The starting design is a 94-residue helical minibinder that lays its third and fourth helices against a carrier domain-containing protein from Thiodiazotropha. The structures and binding outcomes described here all come from computational prediction, and none has been measured.

The target sequence, which may be one domain of the full protein: MKGSTDTQFKLELKKMIVDECRLDDFDPQDIKDDEYLAGPEARFGLDSIDMLQVIVTIKNRYGVHIQNDAESREILATINNLADHLRPE

The starting binder: NALERFRREKLPDARERQKEVEAKVKDEEAKKLAKEIYDALVAVLAGDGSPDALIDLLLEGSDSDDPDFLEFAADVREILRGYKQLVEEIRQNQ

In silico complex, binder last:
Amino acid sequence: MKGSTDTQFKLELKKMIVDECRLDDFDPQDIKDDEYLAGPEARFGLDSIDMLQVIVTIKNRYGVHIQNDAESREILATINNLADHLRPE
Amino acid sequence: NALERFRREKLPDARERQKEVEAKVKDEEAKKLAKEIYDALVAVLAGDGSPDALIDLLLEGSDSDDPDFLEFAADVREILRGYKQLVEEIRQNQ
């Protein structure tokens, strides 16, 4: 089952992002699955420090390694992208 | 001056941890990376370095299995977070 079809798993990822990026103004449930998390189109816009912290936490919690900057921007573009990377099937 | 105080408080602890990596860690590439990370941190906090360059080094080091290296890297990440927060507070108060 792809991660992007698992609503509870995606909620866990949203909570992780709110916590790790200190997005105190956001309820995790209000993060849309397909909205951009970073870049000029994103409403809360994660910076490079936020992305690093998310990558480290992903390694620690899920055992998944994200090694390069271009790959990380694709994987962390949306909650759906991240969920499918962590659970591709 | 707040930035200078932050630097004076944080860099000695980071240097001590980097030296612990040199003393305790066997992997020569991990020792080299720890030195590079510390030097980049010094540059960032002095206003001479790019936070992105330090972040790239920290990302490279995130795959390490060495607990002493991982503790050093975590300390550097926390210092960088504190620095970002301090710079933003200063900017908002101008």

On the binder's third helix, Ile55, Leu58 and Leu59 gather around target Leu52. Binder Asp52 hydrogen-bonds to target Ser48 near one end of that helix, and binder Asp63 to target His65 at the other. On the fourth helix, Arg77 lies across target Leu52 and Val56, and Leu80 rests against target Ile49. Polar contacts run alongside: binder Glu78 pairs with target Arg22, binder Arg81 hydrogen-bonds to the backbone of target Glu20, and binder Lys84 forms salt bridges with target Asp47 and Asp50. Each round makes changes to the best binder so far, called the incumbent, and is judged against it.

Round 1 tries Ile55→Asp/Ser62→Tyr/Leu70→Ser, which is predicted to be very harmful. In the incumbent, binder Ile55 sits against target Ser48, Ile49 and Leu52, while binder Ser62 has a backbone hydrogen bond to target Lys59, a residue that binder Leu70 only grazes. The variant cannot be placed reliably on the target, so its new contacts are unknown. Putting a carboxylate against a hydrophobic patch is a plausible cause, since the charge would lose its water without finding a partner, but the other changes may share the blame. The starting design stays.

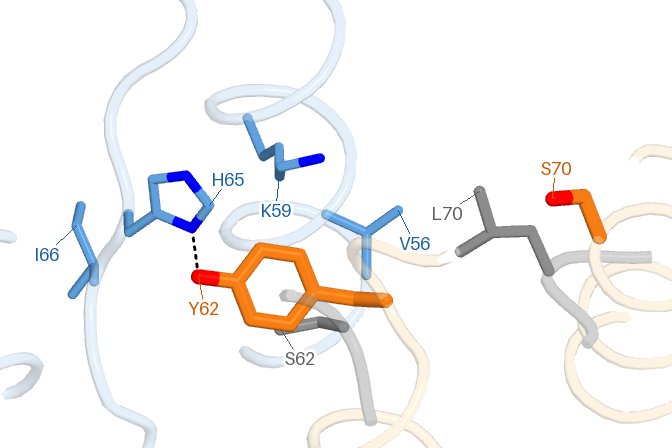
Ser62→Tyr/Leu70→Ser near target Val56, Lys59, His65 and Ile66, with old side chains in gray, new ones in orange and target residues in blue. Here and below, any dashes link polar atoms that lie close in one sampled model; some don't hold up in repeat predictions, and the text doesn't count them.

In round 2, Pro51→Val/Asp63→Met scores above the incumbent. Binder position 63 trades its hydrogen bond to target His65 for a methionine lying against that histidine. Exposed hydrogen bonds compete with water, so a nonpolar contact may be worth more here. Position 51 has no lasting contact with the target before or after, although replacing a proline could alter the start of the third helix. Neither change can be credited alone, and both are carried forward.

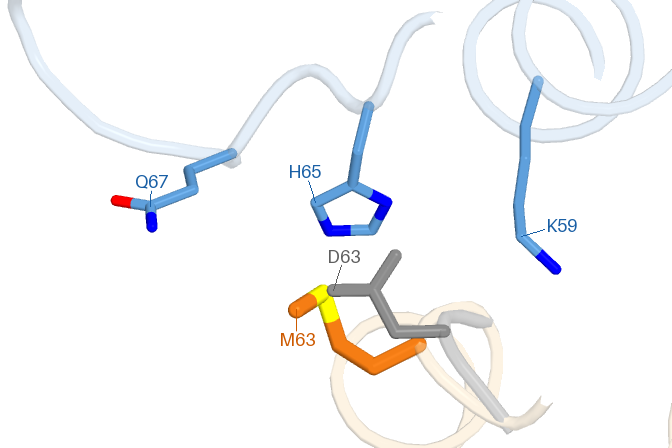
Asp63→Met, shown with target Lys59, His65 and Gln67.

Round 3 brings Asp52→Trp/Met63→Leu, and the variant is predicted to bind much more weakly. Binder Asp52, which by now only brushes target Ser48, gives way to a large ring pressed against that serine. Binder Leu63 keeps the contact with target His65 and also reaches target Gln67, while a salt bridge between binder Asp65 and target Lys59 disappears. These contacts do not clearly explain so large a drop, but they show that touching more of the target need not help. Both changes are discarded.

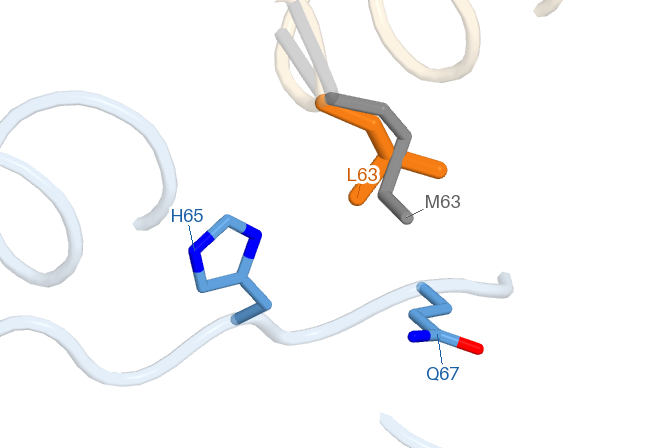
Met63→Leu beside target His65 and Gln67.

Lys84→Arg, the single change of round 4, is predicted to strengthen binding. In the incumbent, the lysine lies against target Asp47 and Ile49, and its only salt bridge is to Asp47. Arginine keeps those contacts and also bridges to target Asp50, which loses its pairing with binder Arg81. The broad guanidinium group can donate hydrogen bonds in several directions, which probably suits neighboring carboxylates better than lysine's compact amine does. Arg84 joins the incumbent.

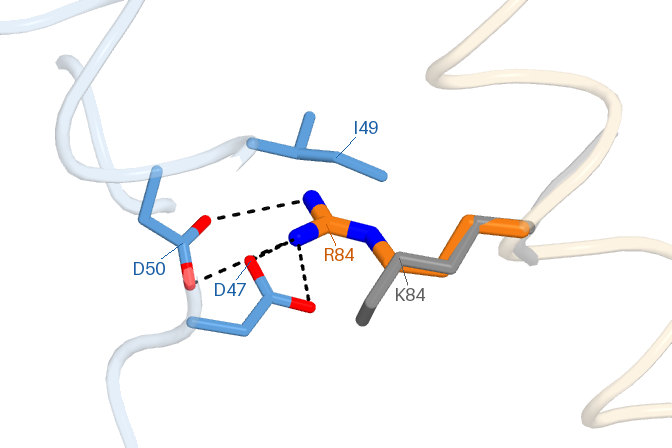
Lys84→Arg with target Asp47, Ile49 and Asp50.

Round 5 tests Ile37→Val, which is predicted to be harmless but brings no gain. This position lies on the binder's second helix, and neither side chain engages the target. The binder appears to tolerate the slightly smaller residue, but a tie does not displace the incumbent, so Ile37 remains.

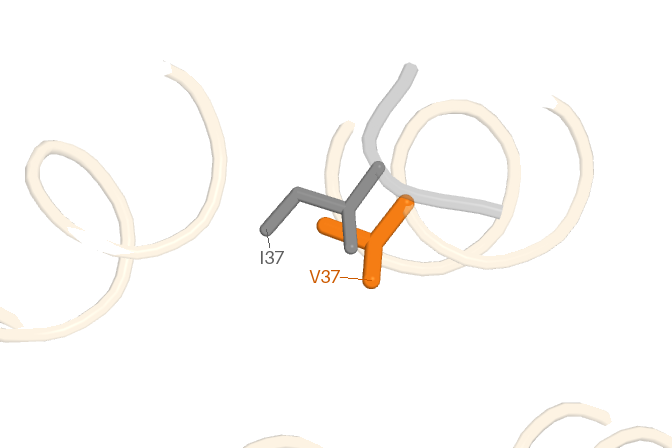
Ile37→Val, with no target residue near enough to be drawn.

With Leu80→His/Arg81→Glu, round 6 scores far below the incumbent. Binder Leu80 provides a nonpolar partner for target Ile49, and binder Arg81 bonds to the backbone of target Glu20 while lying along target Arg22. Glutamate might look attractive next to that arginine, but it cannot donate a hydrogen bond to a backbone carbonyl, and histidine is a more polar neighbor for isoleucine. Either could be responsible, and the variant yields no trustworthy binding arrangement to tell them apart. Neither is kept.

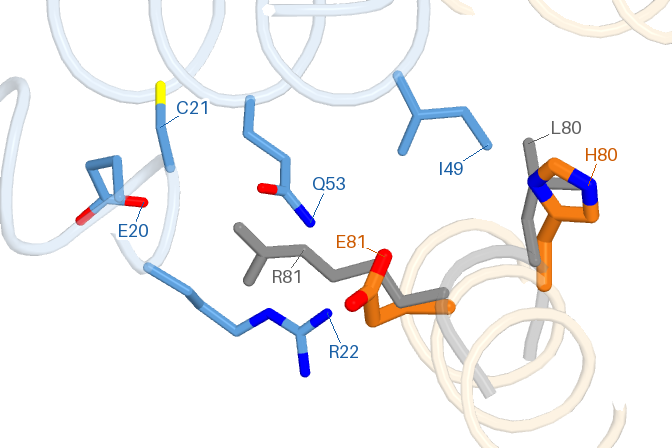
Leu80→His/Arg81→Glu among target Glu20, Cys21, Arg22, Ile49 and Gln53.

In round 7, Met63→Val scores about level with the incumbent. Valine leans on target His65 just as methionine does, which suggests that this contact needs neither the sulfur nor the full length of the side chain. The binder retains Met63.

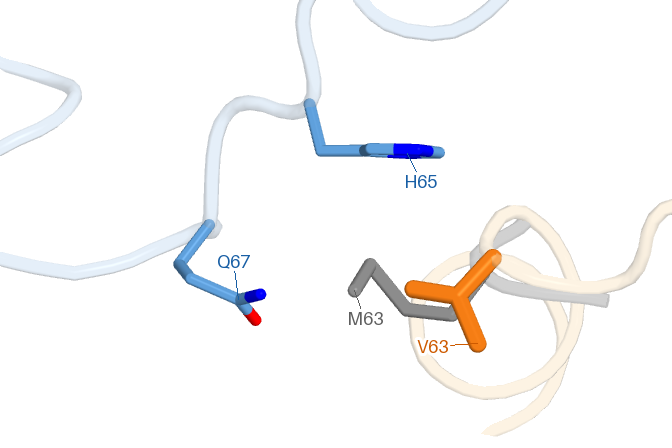
Met63→Val next to target His65 and Gln67.

Round 8 combines Leu59→Ile/Arg84→Gln, and the result is inferior by the score. Binder Ile59 still meets target Ile55, Gln67 and Asn68 but lets go of target Leu52. Binder Gln84 stays against target Ile49 and, being neutral, gives up the salt bridges to target Asp47 and Asp50. Other contacts of the incumbent vanish too: binder Val51 no longer touches target Ile49, and binder Arg77 and Arg81 lose their respective hydrogen bonds to target Gln53 and Glu20. Lost charge and a poorer fit may both contribute, and the incumbent stands.

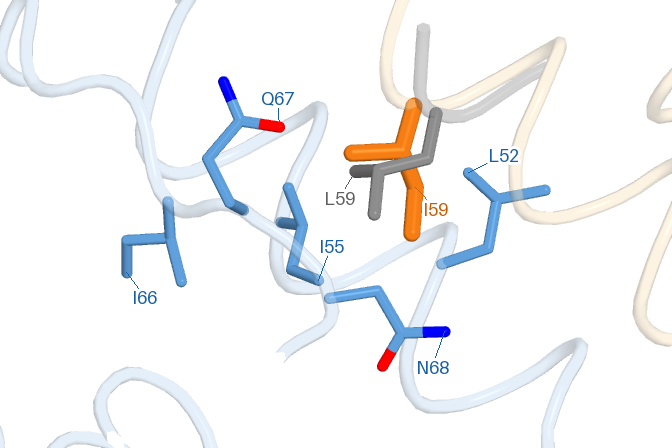
Leu59→Ile with target Leu52, Ile55, Ile66, Gln67 and Asn68.

Leu70→Pro/Arg77→Gly, in round 9, is predicted to weaken binding. Binder Arg77 covers target Leu52 and Val56 and hydrogen-bonds to target Gln53, whereas glycine hardly reaches the surface. The binder shifts, and Pro70 meets target Val56 and Lys59, which the leucine did not engage. Binder Ser62 and Met63 also gain contacts, but binder Ile55 comes away from target Ser48 and Leu52, and binder Val51 from target Ile49. The gains apparently fail to repay the loosening at the hydrophobic center, and both new residues can also destabilize a helix. The pair is dropped.

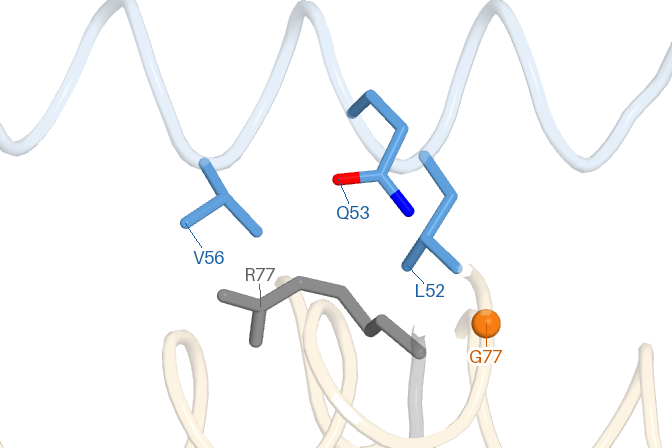
Arg77→Gly facing target Leu52, Gln53 and Val56.

Round 10 makes the change Asp65→Arg, which is predicted to leave binding about the same. The aspartate, in a binder loop, forms a salt bridge with target Lys59, and arginine finds no regular partner in its place. Binder Val51 also slips off target Ile49. Since even a charge reversal is tolerated, this salt bridge probably contributes little. Asp65 stays.

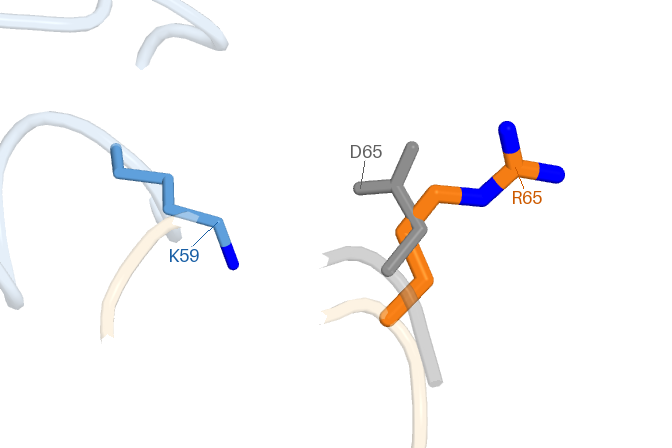
Asp65→Arg and target Lys59.

In round 11, Arg84→Asn is predicted to be harmful. The short, neutral asparagine still touches target Ile49 but loses the salt bridges to target Asp47 and Asp50, and binder Val51 again parts from target Ile49. Binder Arg81 takes over the pairing with target Asp50, evidently without making up the difference. Because this change comes alone, it is good evidence that the predictions favor a long, positive side chain here, and Arg84 is retained.

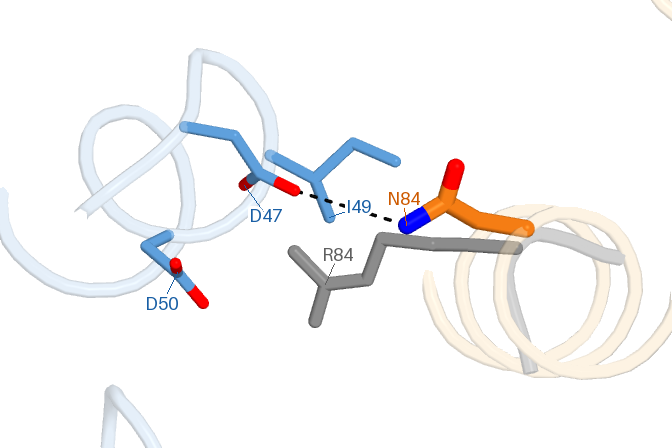
Arg84→Asn beside target Asp47, Ile49 and Asp50.

Round 12 introduces Leu70→Arg/Glu88→Arg, and this design is predicted to bind more tightly. Binder Glu88 has no consistent partner on the target, but Arg88, one helical turn beyond Arg84, forms a salt bridge with target Asp47. Position 70 stays out of the interface with either residue. Elsewhere, binder Ser62 settles against target Val56 and binder Met63 against target Ile55 and Lys59, while binder Asp65 loses its salt bridge. Turning a negative charge positive beside the target's acidic patch is the most direct explanation, though Arg70 may help indirectly. Both changes enter the incumbent.

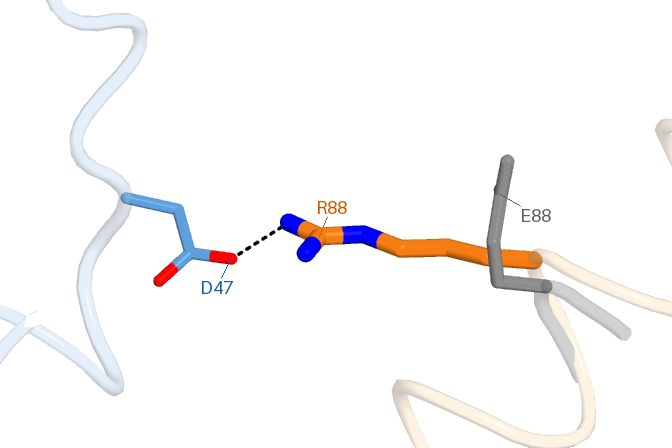
Glu88→Arg with target Asp47.

The changes of round 13, Asp56→Phe/Arg77→Phe, are predicted to weaken binding sharply. In the incumbent, binder Asp56 just skims target Asn68, while binder Arg77 combines contact with target Leu52 and Val56 with a hydrogen bond to target Gln53. No dependable complex emerges for the variant. A rigid phenyl ring cannot supply that hydrogen bond and may not fit where a flexible chain does, but the damage could come from either position. The incumbent is unchanged.

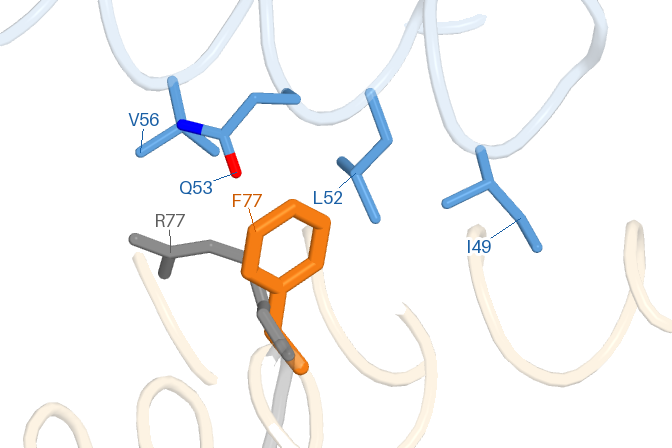
Arg77→Phe near target Ile49, Leu52, Gln53 and Val56.

Round 14 applies Glu22→Leu/Val76→Asn/Gln85→Asp, which is superior by the score. Position 22 is on the binder's first helix and the others are on its fourth, and none holds a contact with the target before or after. Binder Asp56 gains a hydrogen bond to target Asn68, binder Met63 withdraws from target Ile55, and binder Arg84 sits less snugly against target Asp47 while keeping its salt bridge. The contacts do not account for the improvement, which may reflect a subtle adjustment of the helical bundle. All three changes are adopted.

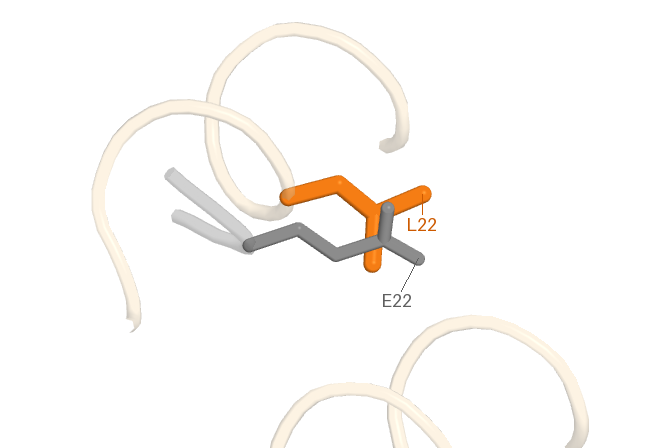
Glu22→Leu, with no target residue close enough to appear.

In round 15, Ile55→Val/Glu78→Tyr scores roughly even with the incumbent. Binder Val55 keeps hold of target Ser48 and Leu52 but falls short of target Ile49, and binder Tyr78 abandons the salt bridge to target Arg22. Meanwhile, binder Asp85 picks up that arginine and binder Asp52 hydrogen-bonds to target Ser48, so new contacts may be offsetting the lost ones. Ile55 and Glu78 remain in the binder.

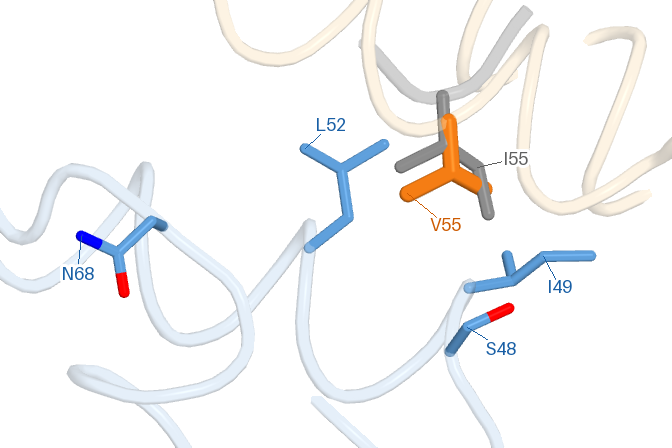
Ile55→Val among target Ser48, Ile49, Leu52 and Asn68.

Round 16 tries Ser50→Pro, which is predicted to be neutral. The position is in the binder loop just before the third helix, and neither residue makes a persistent contact with the target. The loop seems to accept proline's restricted backbone without benefiting from it, so Ser50 is kept.

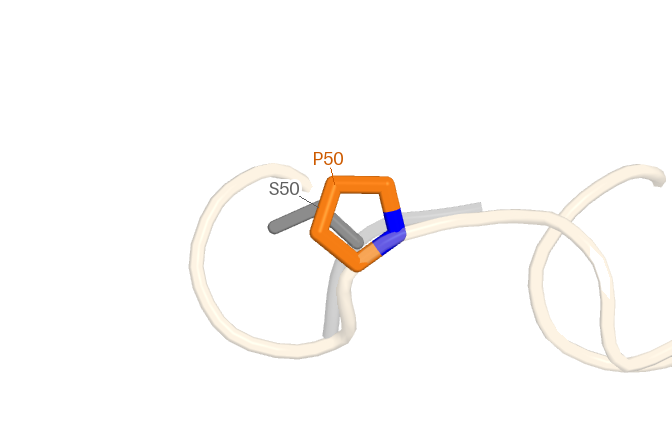
Ser50→Pro, with no target residue in drawing range.

The best design overall is the incumbent from round 14, which scores far above the starting design and has a confidently predicted interface. It carries Glu22→Leu/Pro51→Val/Asp63→Met/Leu70→Arg/Val76→Asn/Lys84→Arg/Gln85→Asp/Glu88→Arg.

Its sequence: NALERFRREKLPDARERQKEVLAKVKDEEAKKLAKEIYDALVAVLAGDGSVDALIDLLLEGSMSDDPDFREFAADNREILRGYRDLVREIRQNQ

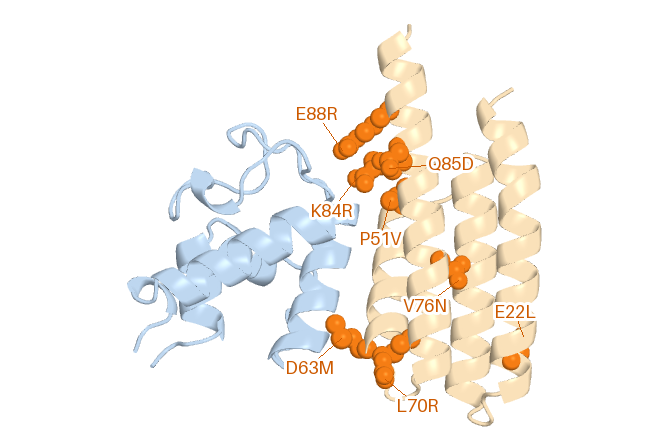
The whole final complex, with the target in pale blue, the binder in pale orange and the side chains that differ from the start as orange spheres.

Against this target, the predictions favor a binder that covers the hydrophobic patch of target Ile49, Leu52 and Val56 and answers the charges around it. Aliphatic side chains at binder positions 55, 58, 59 and 80 supply that cover, together with Arg77, whose tip also bonds to target Gln53. At the edge, methionine or valine at binder position 63 suits target His65. The clearest preference is for positive charge facing target Asp47 and Asp50: arginine at binder position 84 scores above both lysine and asparagine, and Arg88 appears to extend the same network. Binder Arg81 donates a hydrogen bond to the backbone of target Glu20, binder Asp56 bonds to target Asn68, and an acidic residue at binder position 78, or possibly 85, meets target Arg22.

The predictions argue against a neutral amide at binder position 84. With less certainty, because these changes come in combinations, they also discourage charged or polar residues at binder positions 55 and 80, isoleucine at 59, an acid at 81, bulky aromatics at 52, 56, 62 and 77, and glycine or proline in the fourth helix.